Student: The target is a cold shock domain-containing protein from a Chloroflexota bacterium.

Target sequence: MAQGTISKLTDRGFGFIKQEDGTELFFHRSQVDGDAFDSLTQGQSVTYEKGMGQRSGKEEAQKVSPS

Starting nanobody, numbered sequentially: QVQLQESGGGLVQAGGSLTLSCAVSGLTSYDDVIGWFRQAPGKEREFVAAINLDSGSTYYTDSVKGRFTISRDNAKNTVFLQMNSLKPEDTAVYYCAAMLAAEYGNPLSPSDYDYWGQGTQVTVSS

Here is the predicted structure of the unmutated complex.
Amino acid sequence: MAQGTISKLTDRGFGFIKQEDGTELFFHRSQVDGDAFDSLTQGQSVTYEKGMGQRSGKEEAQKVSPS
Amino acid sequence: QVQLQESGGGLVQAGGSLTLSCAVSGLTSYDDVIGWFRQAPGKEREFVAAINLDSGSTYYTDSVKGRFTISRDNAKNTVFLQMNSLKPEDTAVYYCAAMLAAEYGNPLSPSDYDYWGQGTQVTVSS
């Protein structure tokens, strides 16, 4: 389980988390716990897990939750 | 934090050439597309060209194929639109735009672009 901050949110149902190493990690709204994507805000602290995106084949954030 | 700034617009005679530049900052390096759109007075904004910054894939509307070339200079985070054989119907405000996570969007669709520049005027006299 990792901790980061929301760096970008889009109207297309995804966003990015700024990780502790300064890099950004993509997440889709389906990975936000409790179907709560629309309540997230830029700069908000979150916890997440890294995993492989089935659609993208790239490392993405999963189980994203406010911290 | 994503910022886009167009430059290179101006007045040119039909048959002439012009190069537009789009300076980009704040991108995620996660499958991003930069596109060019144009809007003439009284018309809807229309797709012109786009480039995927990761793959290098390019996209063009039919009316500009063979005349316009989109390219990039990754060292300076700049995307270029080379416009040759310009016609009066190419007259418009040209906008660059950024689409994050392109696998979740259509490069031809303006509604899938997340950030927009302020535009640069291109005027082609007959």

Tutor: All structures and binding changes here come from a prediction model and its scoring of the interface, not from lab measurements.

Student: The first step is Glu103→Asp/Asp112→Ser, both in the binder's CDR3. What does it do?

Tutor: Glu103 rests against target Ser56, hydrogen-bonds through its backbone to target Arg55, and lies near the like-charged target Glu60. Asp112 leans on target Arg12 and makes a backbone hydrogen bond with it. Predicted binding is essentially unchanged, so the starting sequence remains the working design. The side-chain packing goes, but both backbone bonds survive, which may explain the tolerance.

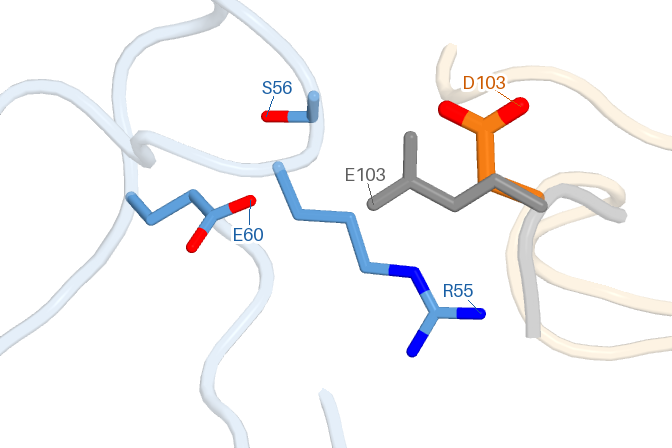
Glu103→Asp near target Arg55, Ser56 and Glu60, with the old side chain gray, the new one orange and target residues blue. These views use one predicted model apiece and draw its polar contacts as dashes; the text follows the consensus of the predictions, so the two can differ.

Student: What about Met99→Phe, in the same loop?

Tutor: Met99 only grazes target Arg12. The swap is expected to reduce affinity, and it is dropped. The model gives no reliable placement for the complex; perhaps a rigid ring fits poorly where a flexible chain sat.

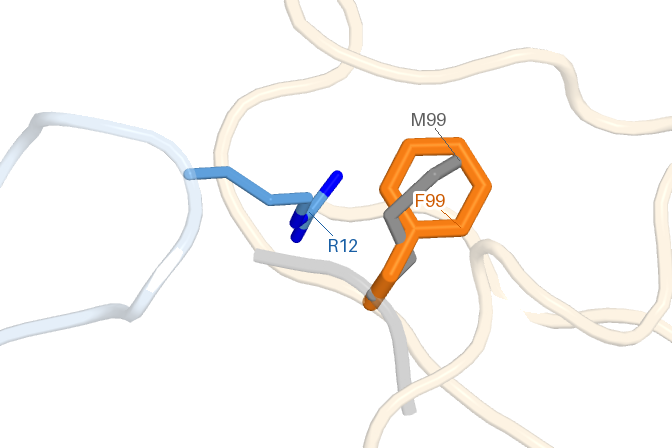
Met99→Phe beside target Arg12.

Student: How does Thr28→Tyr in CDR1 fare?

Tutor: Thr28 lies against target Lys8 and Phe16. Predicted binding is improved, and this becomes the working design. Tyr28 keeps those partners and also reaches target Glu24. Binder Leu100 now touches Lys8, and binder Tyr115 hydrogen-bonds to it. The broad ring probably covers this strand surface more fully than threonine can.

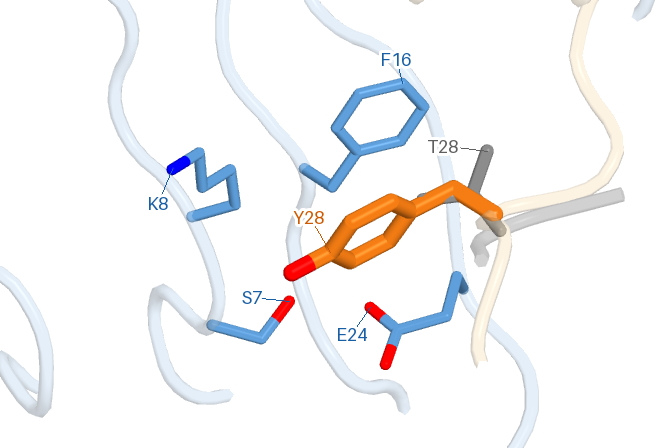
Thr28→Tyr among target Ser7, Lys8, Phe16 and Glu24.

Student: And Ala101→Gly in CDR3?

Tutor: Ala101 nestles against target Phe14 and Phe26. The variant is inferior by the score, so alanine stays. Gly101 merely brushes target Arg12 and Phe14. The lost methyl group likely filled a small nonpolar space by the rings, and glycine may also loosen the loop.

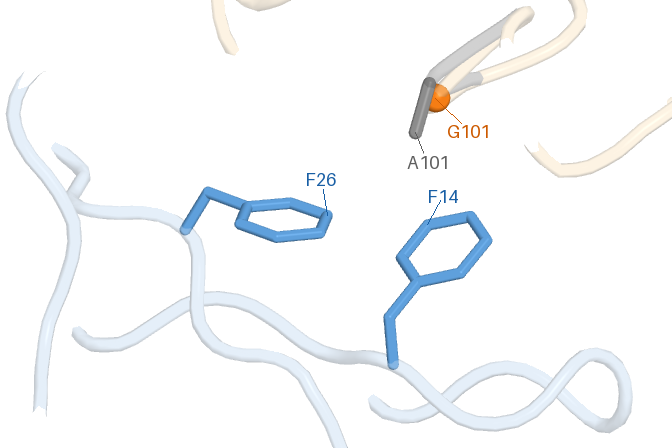
Ala101→Gly next to target Phe14 and Phe26.

Student: What happens with Tyr28→Ile/Gly105→Arg?

Tutor: Tyr28 covers target Lys8, Phe16 and Glu24, while Gly105 in CDR3 hardly meets target Arg12. Predicted binding is greatly reduced, and neither swap is kept. No dependable pose emerges. Losing the ring could hurt, as could a bulky positive residue beside Arg12, but this step cannot separate them.

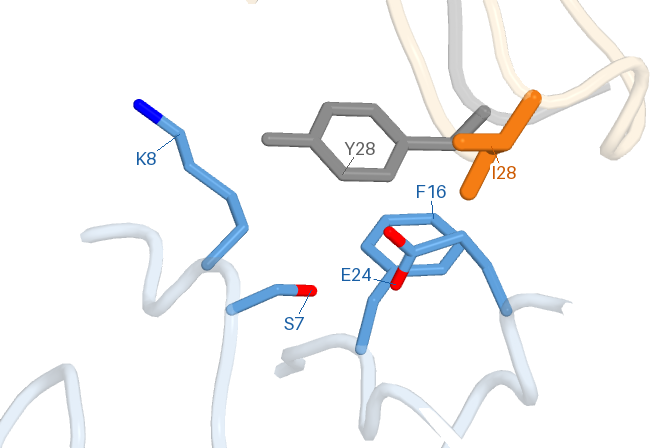
Tyr28→Ile, laid onto the earlier design's pose, with target Ser7, Lys8, Phe16 and Glu24.

Student: What does Asp54→Glu do in CDR2?

Tutor: Asp54 forms a salt bridge with target Lys58. The swap is expected to enhance affinity and joins the working design. Glu54 makes the same bridge, so the contacts do not explain the gain, though a longer chain might reach the lysine more comfortably.

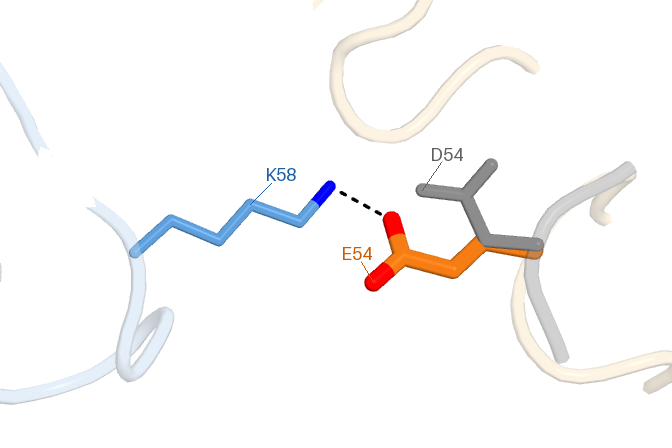
Asp54→Glu facing target Lys58.

Student: Next is Glu103→Ala.

Tutor: In the current working design, Glu103 just skims target Ser56. Predicted binding is reduced, and the swap is set aside. Ala103 makes a backbone hydrogen bond to target Arg55, while binder Leu100 loses touch with target Lys8. That shift might matter, but the cause is unclear.

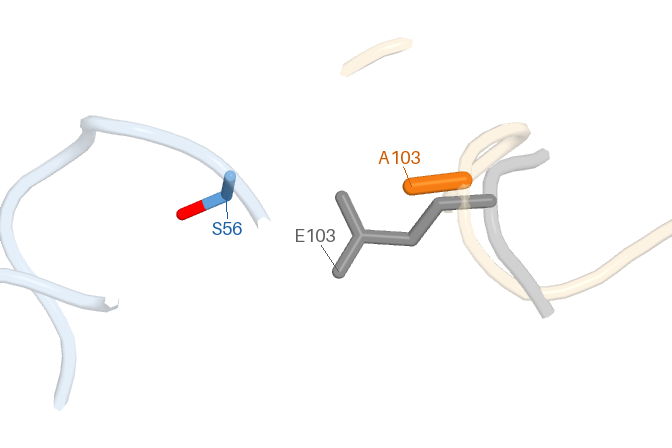
Glu103→Ala near target Ser56.

Student: And its neighbor, with Tyr104→Asp?

Tutor: Tyr104 sits against target Phe14, Phe26 and His28, with a backbone hydrogen bond to target Arg12. By the score this variant is far inferior, so tyrosine remains. The model cannot place the binder with confidence. A short, charged side chain is presumably a poor substitute for a ring on this aromatic patch.

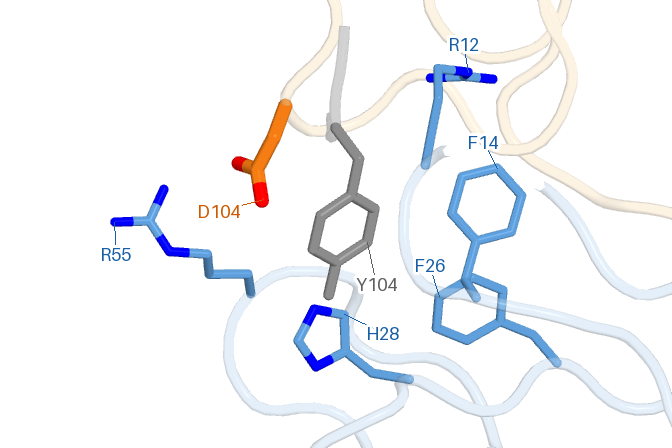
Tyr104→Asp, laid onto the earlier design's pose, with target Arg12, Phe14, Phe26, His28 and Arg55.

Student: What comes of Met99→Asp/Glu103→Ala?

Tutor: Both old residues make only glancing contact, Met99 with target Arg12 and Glu103 with target Ser56. Predicted binding is improved, and both swaps enter the working design. Asp99 forms a salt bridge with Arg12, and Ala103 lies against Ser56 with its backbone bonded to target Arg55.

The surroundings shift too. Binder Asp31 now touches target Lys58, and binder Asp114 settles against Arg12. Binder Leu100 gives up target Lys8 and its backbone bond to Arg12, and binder Tyr104 leaves target Phe14. Since Glu103→Ala alone lowered the score of the same design, Asp99 makes the difference, probably through its charge pairing. Whether alanine helps alongside it is unknown.

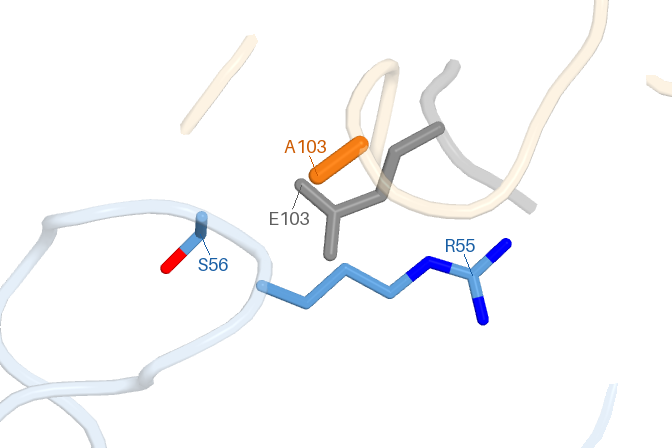
Glu103→Ala beside target Arg55 and Ser56.

Student: How about Gly105→Asn?

Tutor: Gly105 has only slight contact with target Arg12. A large drop in affinity is expected, and glycine is retained. Asn105 hydrogen-bonds to Arg12, but binder Tyr104 loses its backbone bond to that arginine and gains a hydrogen bond to target Glu60. The added side chain seems to disturb how the loop sits.

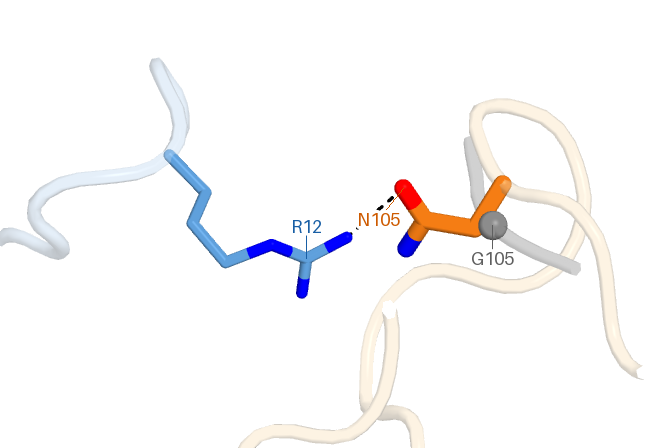
Gly105→Asn by target Arg12.

Student: What is the result for Glu54→His/Asp114→Tyr?

Tutor: Glu54 by now only brushes target Lys58, whereas Asp114 in CDR3 presses against target Arg12 and forms a salt bridge with it. Predicted binding is sharply reduced, and the working design stands. There is no trustworthy pose to inspect. Each swap removes a negative charge near a positive target residue, a plausible cause, but their shares are unknown.

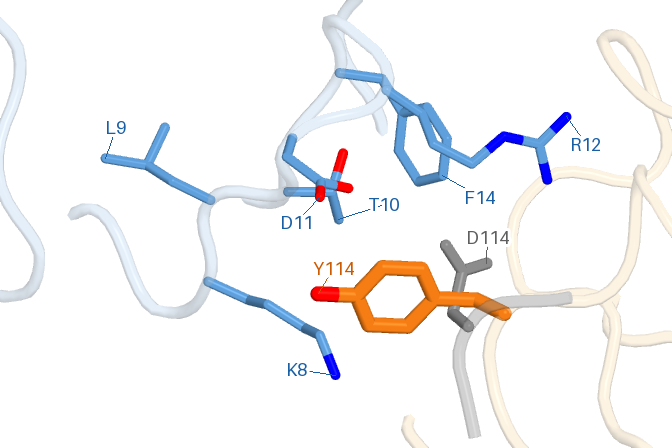
Asp114→Tyr near target Lys8, Thr10, Asp11, Arg12 and Phe14.

Student: And Tyr30→Val/Tyr115→Asp?

Tutor: Tyr30 in CDR1 contacts target Phe16, Phe26, Ser56, Lys58 and Glu60, hydrogen-bonding to Ser56 and Glu60. Tyr115 in CDR3 lies along target Lys8 and hydrogen-bonds to it. The pair is inferior by the score and is not adopted. Val30 scarcely reaches Lys58, while Asp115 forms a salt bridge with Lys8. That bridge apparently cannot repay the lost ring contacts, though neither swap is isolated here.

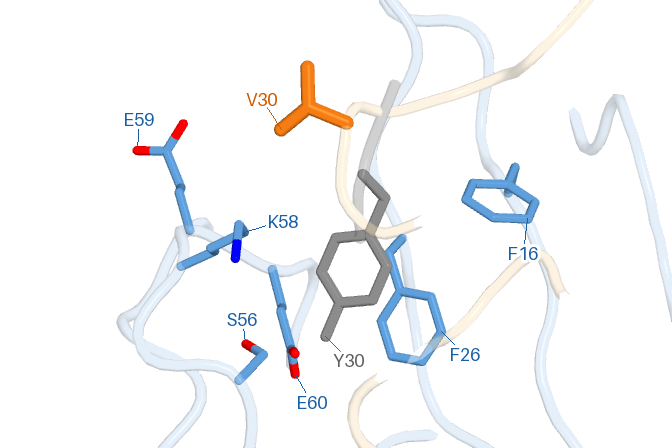
Tyr30→Val with target Phe16, Phe26, Ser56, Lys58, Glu59 and Glu60.

Student: What about Tyr30→Arg by itself?

Tutor: This replaces the same ring that spans target Phe16 and Phe26 and bonds to Ser56 and Glu60. It is expected to reduce affinity severely, so Tyr30 stays. Arg30 finds no lasting contact with the target, although it could in principle pair with Glu60. Together with the valine variant, this suggests that the site suits a flat ring with a polar tip.

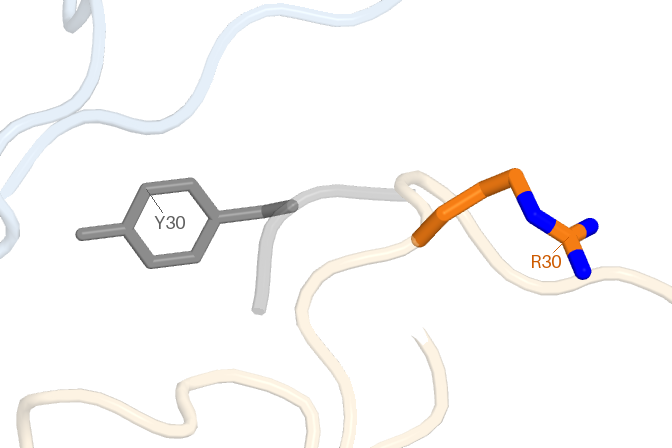
Tyr30→Arg, with the old binder laid onto the new pose and no target residue close enough to draw.

Student: How does Gly105→Asp turn out?

Tutor: Gly105 still just grazes target Arg12. Predicted binding is much reduced, and the swap is discarded. Asp105 does form a salt bridge with Arg12, yet binder Tyr104 again trades its backbone bond to Arg12 for a hydrogen bond to target Glu60. Asparagine and aspartate cause the same shift, and the arginine variant also scored poorly, so the loop probably needs glycine's small size or backbone freedom. An attractive new contact can cost more than it brings.

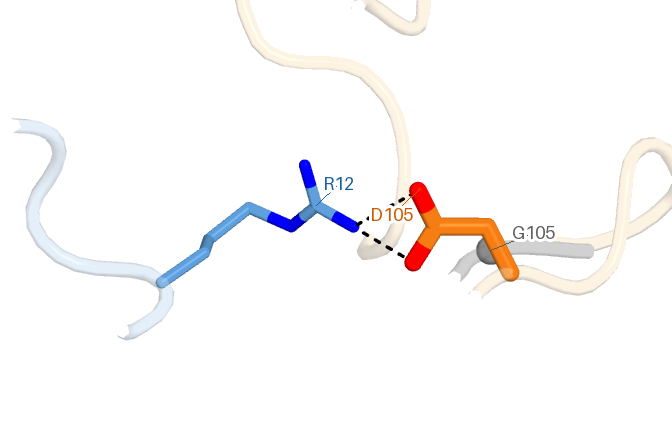
Gly105→Asp by target Arg12.

Student: What does Tyr28→Gln/Asp99→Leu give?

Tutor: Tyr28 rests on target Lys8, Phe16 and Glu24, and Asp99 has its salt bridge to target Arg12. The variant is markedly inferior by the score, so both original residues remain. Gln28 keeps Lys8 and Phe16 but misses Glu24, and Leu99 hardly touches Arg12. Binder Leu100 regains its backbone bond to Arg12 but leaves Phe16, and binder Tyr115 no longer lies against Lys8. Losing the ring, the charge pair or both could account for the drop.

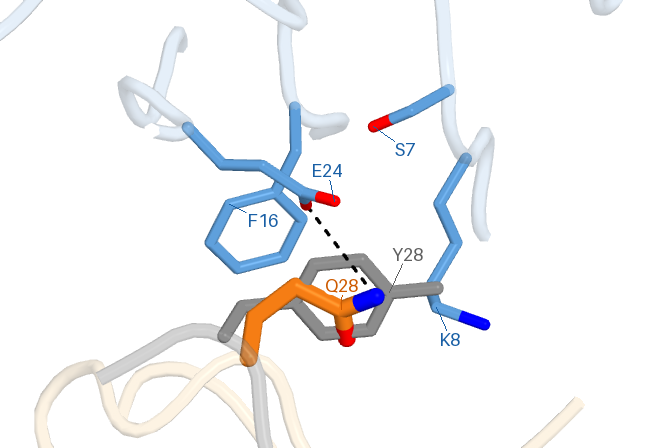
Tyr28→Gln among target Ser7, Lys8, Phe16 and Glu24.

Student: And Ala103→Gly?

Tutor: Ala103 touches target Ser56 and bonds through its backbone to target Arg55. Affinity is expected to be reduced, and alanine is kept. Gly103 preserves the backbone bond but loses the Ser56 contact. The aspartate variant lost that contact without a clear penalty, so extra loop flexibility may be the better explanation.

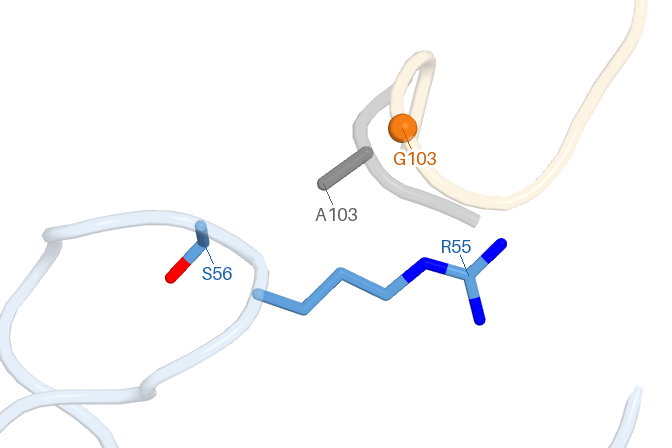
Ala103→Gly beside target Arg55 and Ser56.

Student: What happens with Tyr104→Gln?

Tutor: Tyr104 now lies against target Phe26, His28 and Arg55, with its backbone bonded to target Arg12. Predicted binding is heavily reduced, leaving the working design as it is. As with aspartate, no reliable pose appears. A neutral replacement fares badly too, which points to the missing ring more than to charge.

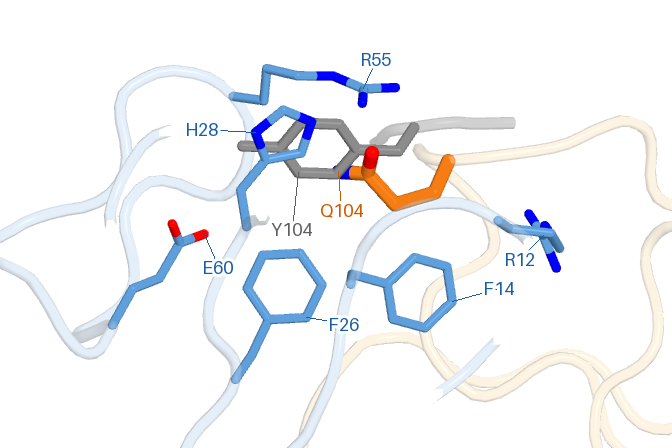
Tyr104→Gln with target Arg12, Phe14, Phe26, His28, Arg55 and Glu60.

Student: Which design is best overall?

Tutor: The one carrying Thr28→Tyr/Asp54→Glu/Met99→Asp/Glu103→Ala. It is far superior to the start by the score, and its interface is predicted with confidence.

Final sequence: QVQLQESGGGLVQAGGSLTLSCAVSGLYSYDDVIGWFRQAPGKEREFVAAINLESGSTYYTDSVKGRFTISRDNAKNTVFLQMNSLKPEDTAVYYCAADLAAAYGNPLSPSDYDYWGQGTQVTVSS

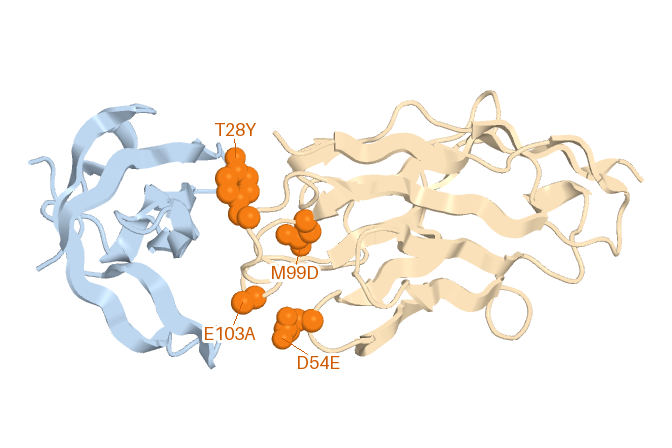
The whole final complex, with the target pale blue, the binder pale orange and side chains that differ from the start as orange spheres.

Student: So what does this target want from a binder?

Tutor: The predictions favor covering its exposed Phe14, Phe16 and Phe26 with aromatic and nonpolar side chains from CDR1 and CDR3. On the binder, that means tyrosines at 28, 30 and 104, with Leu100 and the small Ala101 against the target's rings.

Around that patch, they favor acidic binder residues at 99 and 114 facing target Arg12, and Tyr115 along target Lys8, though the evidence for 114 and 115 comes from paired swaps. Glutamate is preferred to aspartate at binder position 54, although its final contact with target Lys58 is faint. Binder position 103 offers its backbone to target Arg55, and its side-chain preference appears to depend on context.

The predictions argue against replacing the interface tyrosines, putting phenylalanine at 99, or trimming binder Ala101 or Ala103 to glycine. They also favor leaving binder Gly105 alone, even when a side chain there would add a hydrogen bond or salt bridge.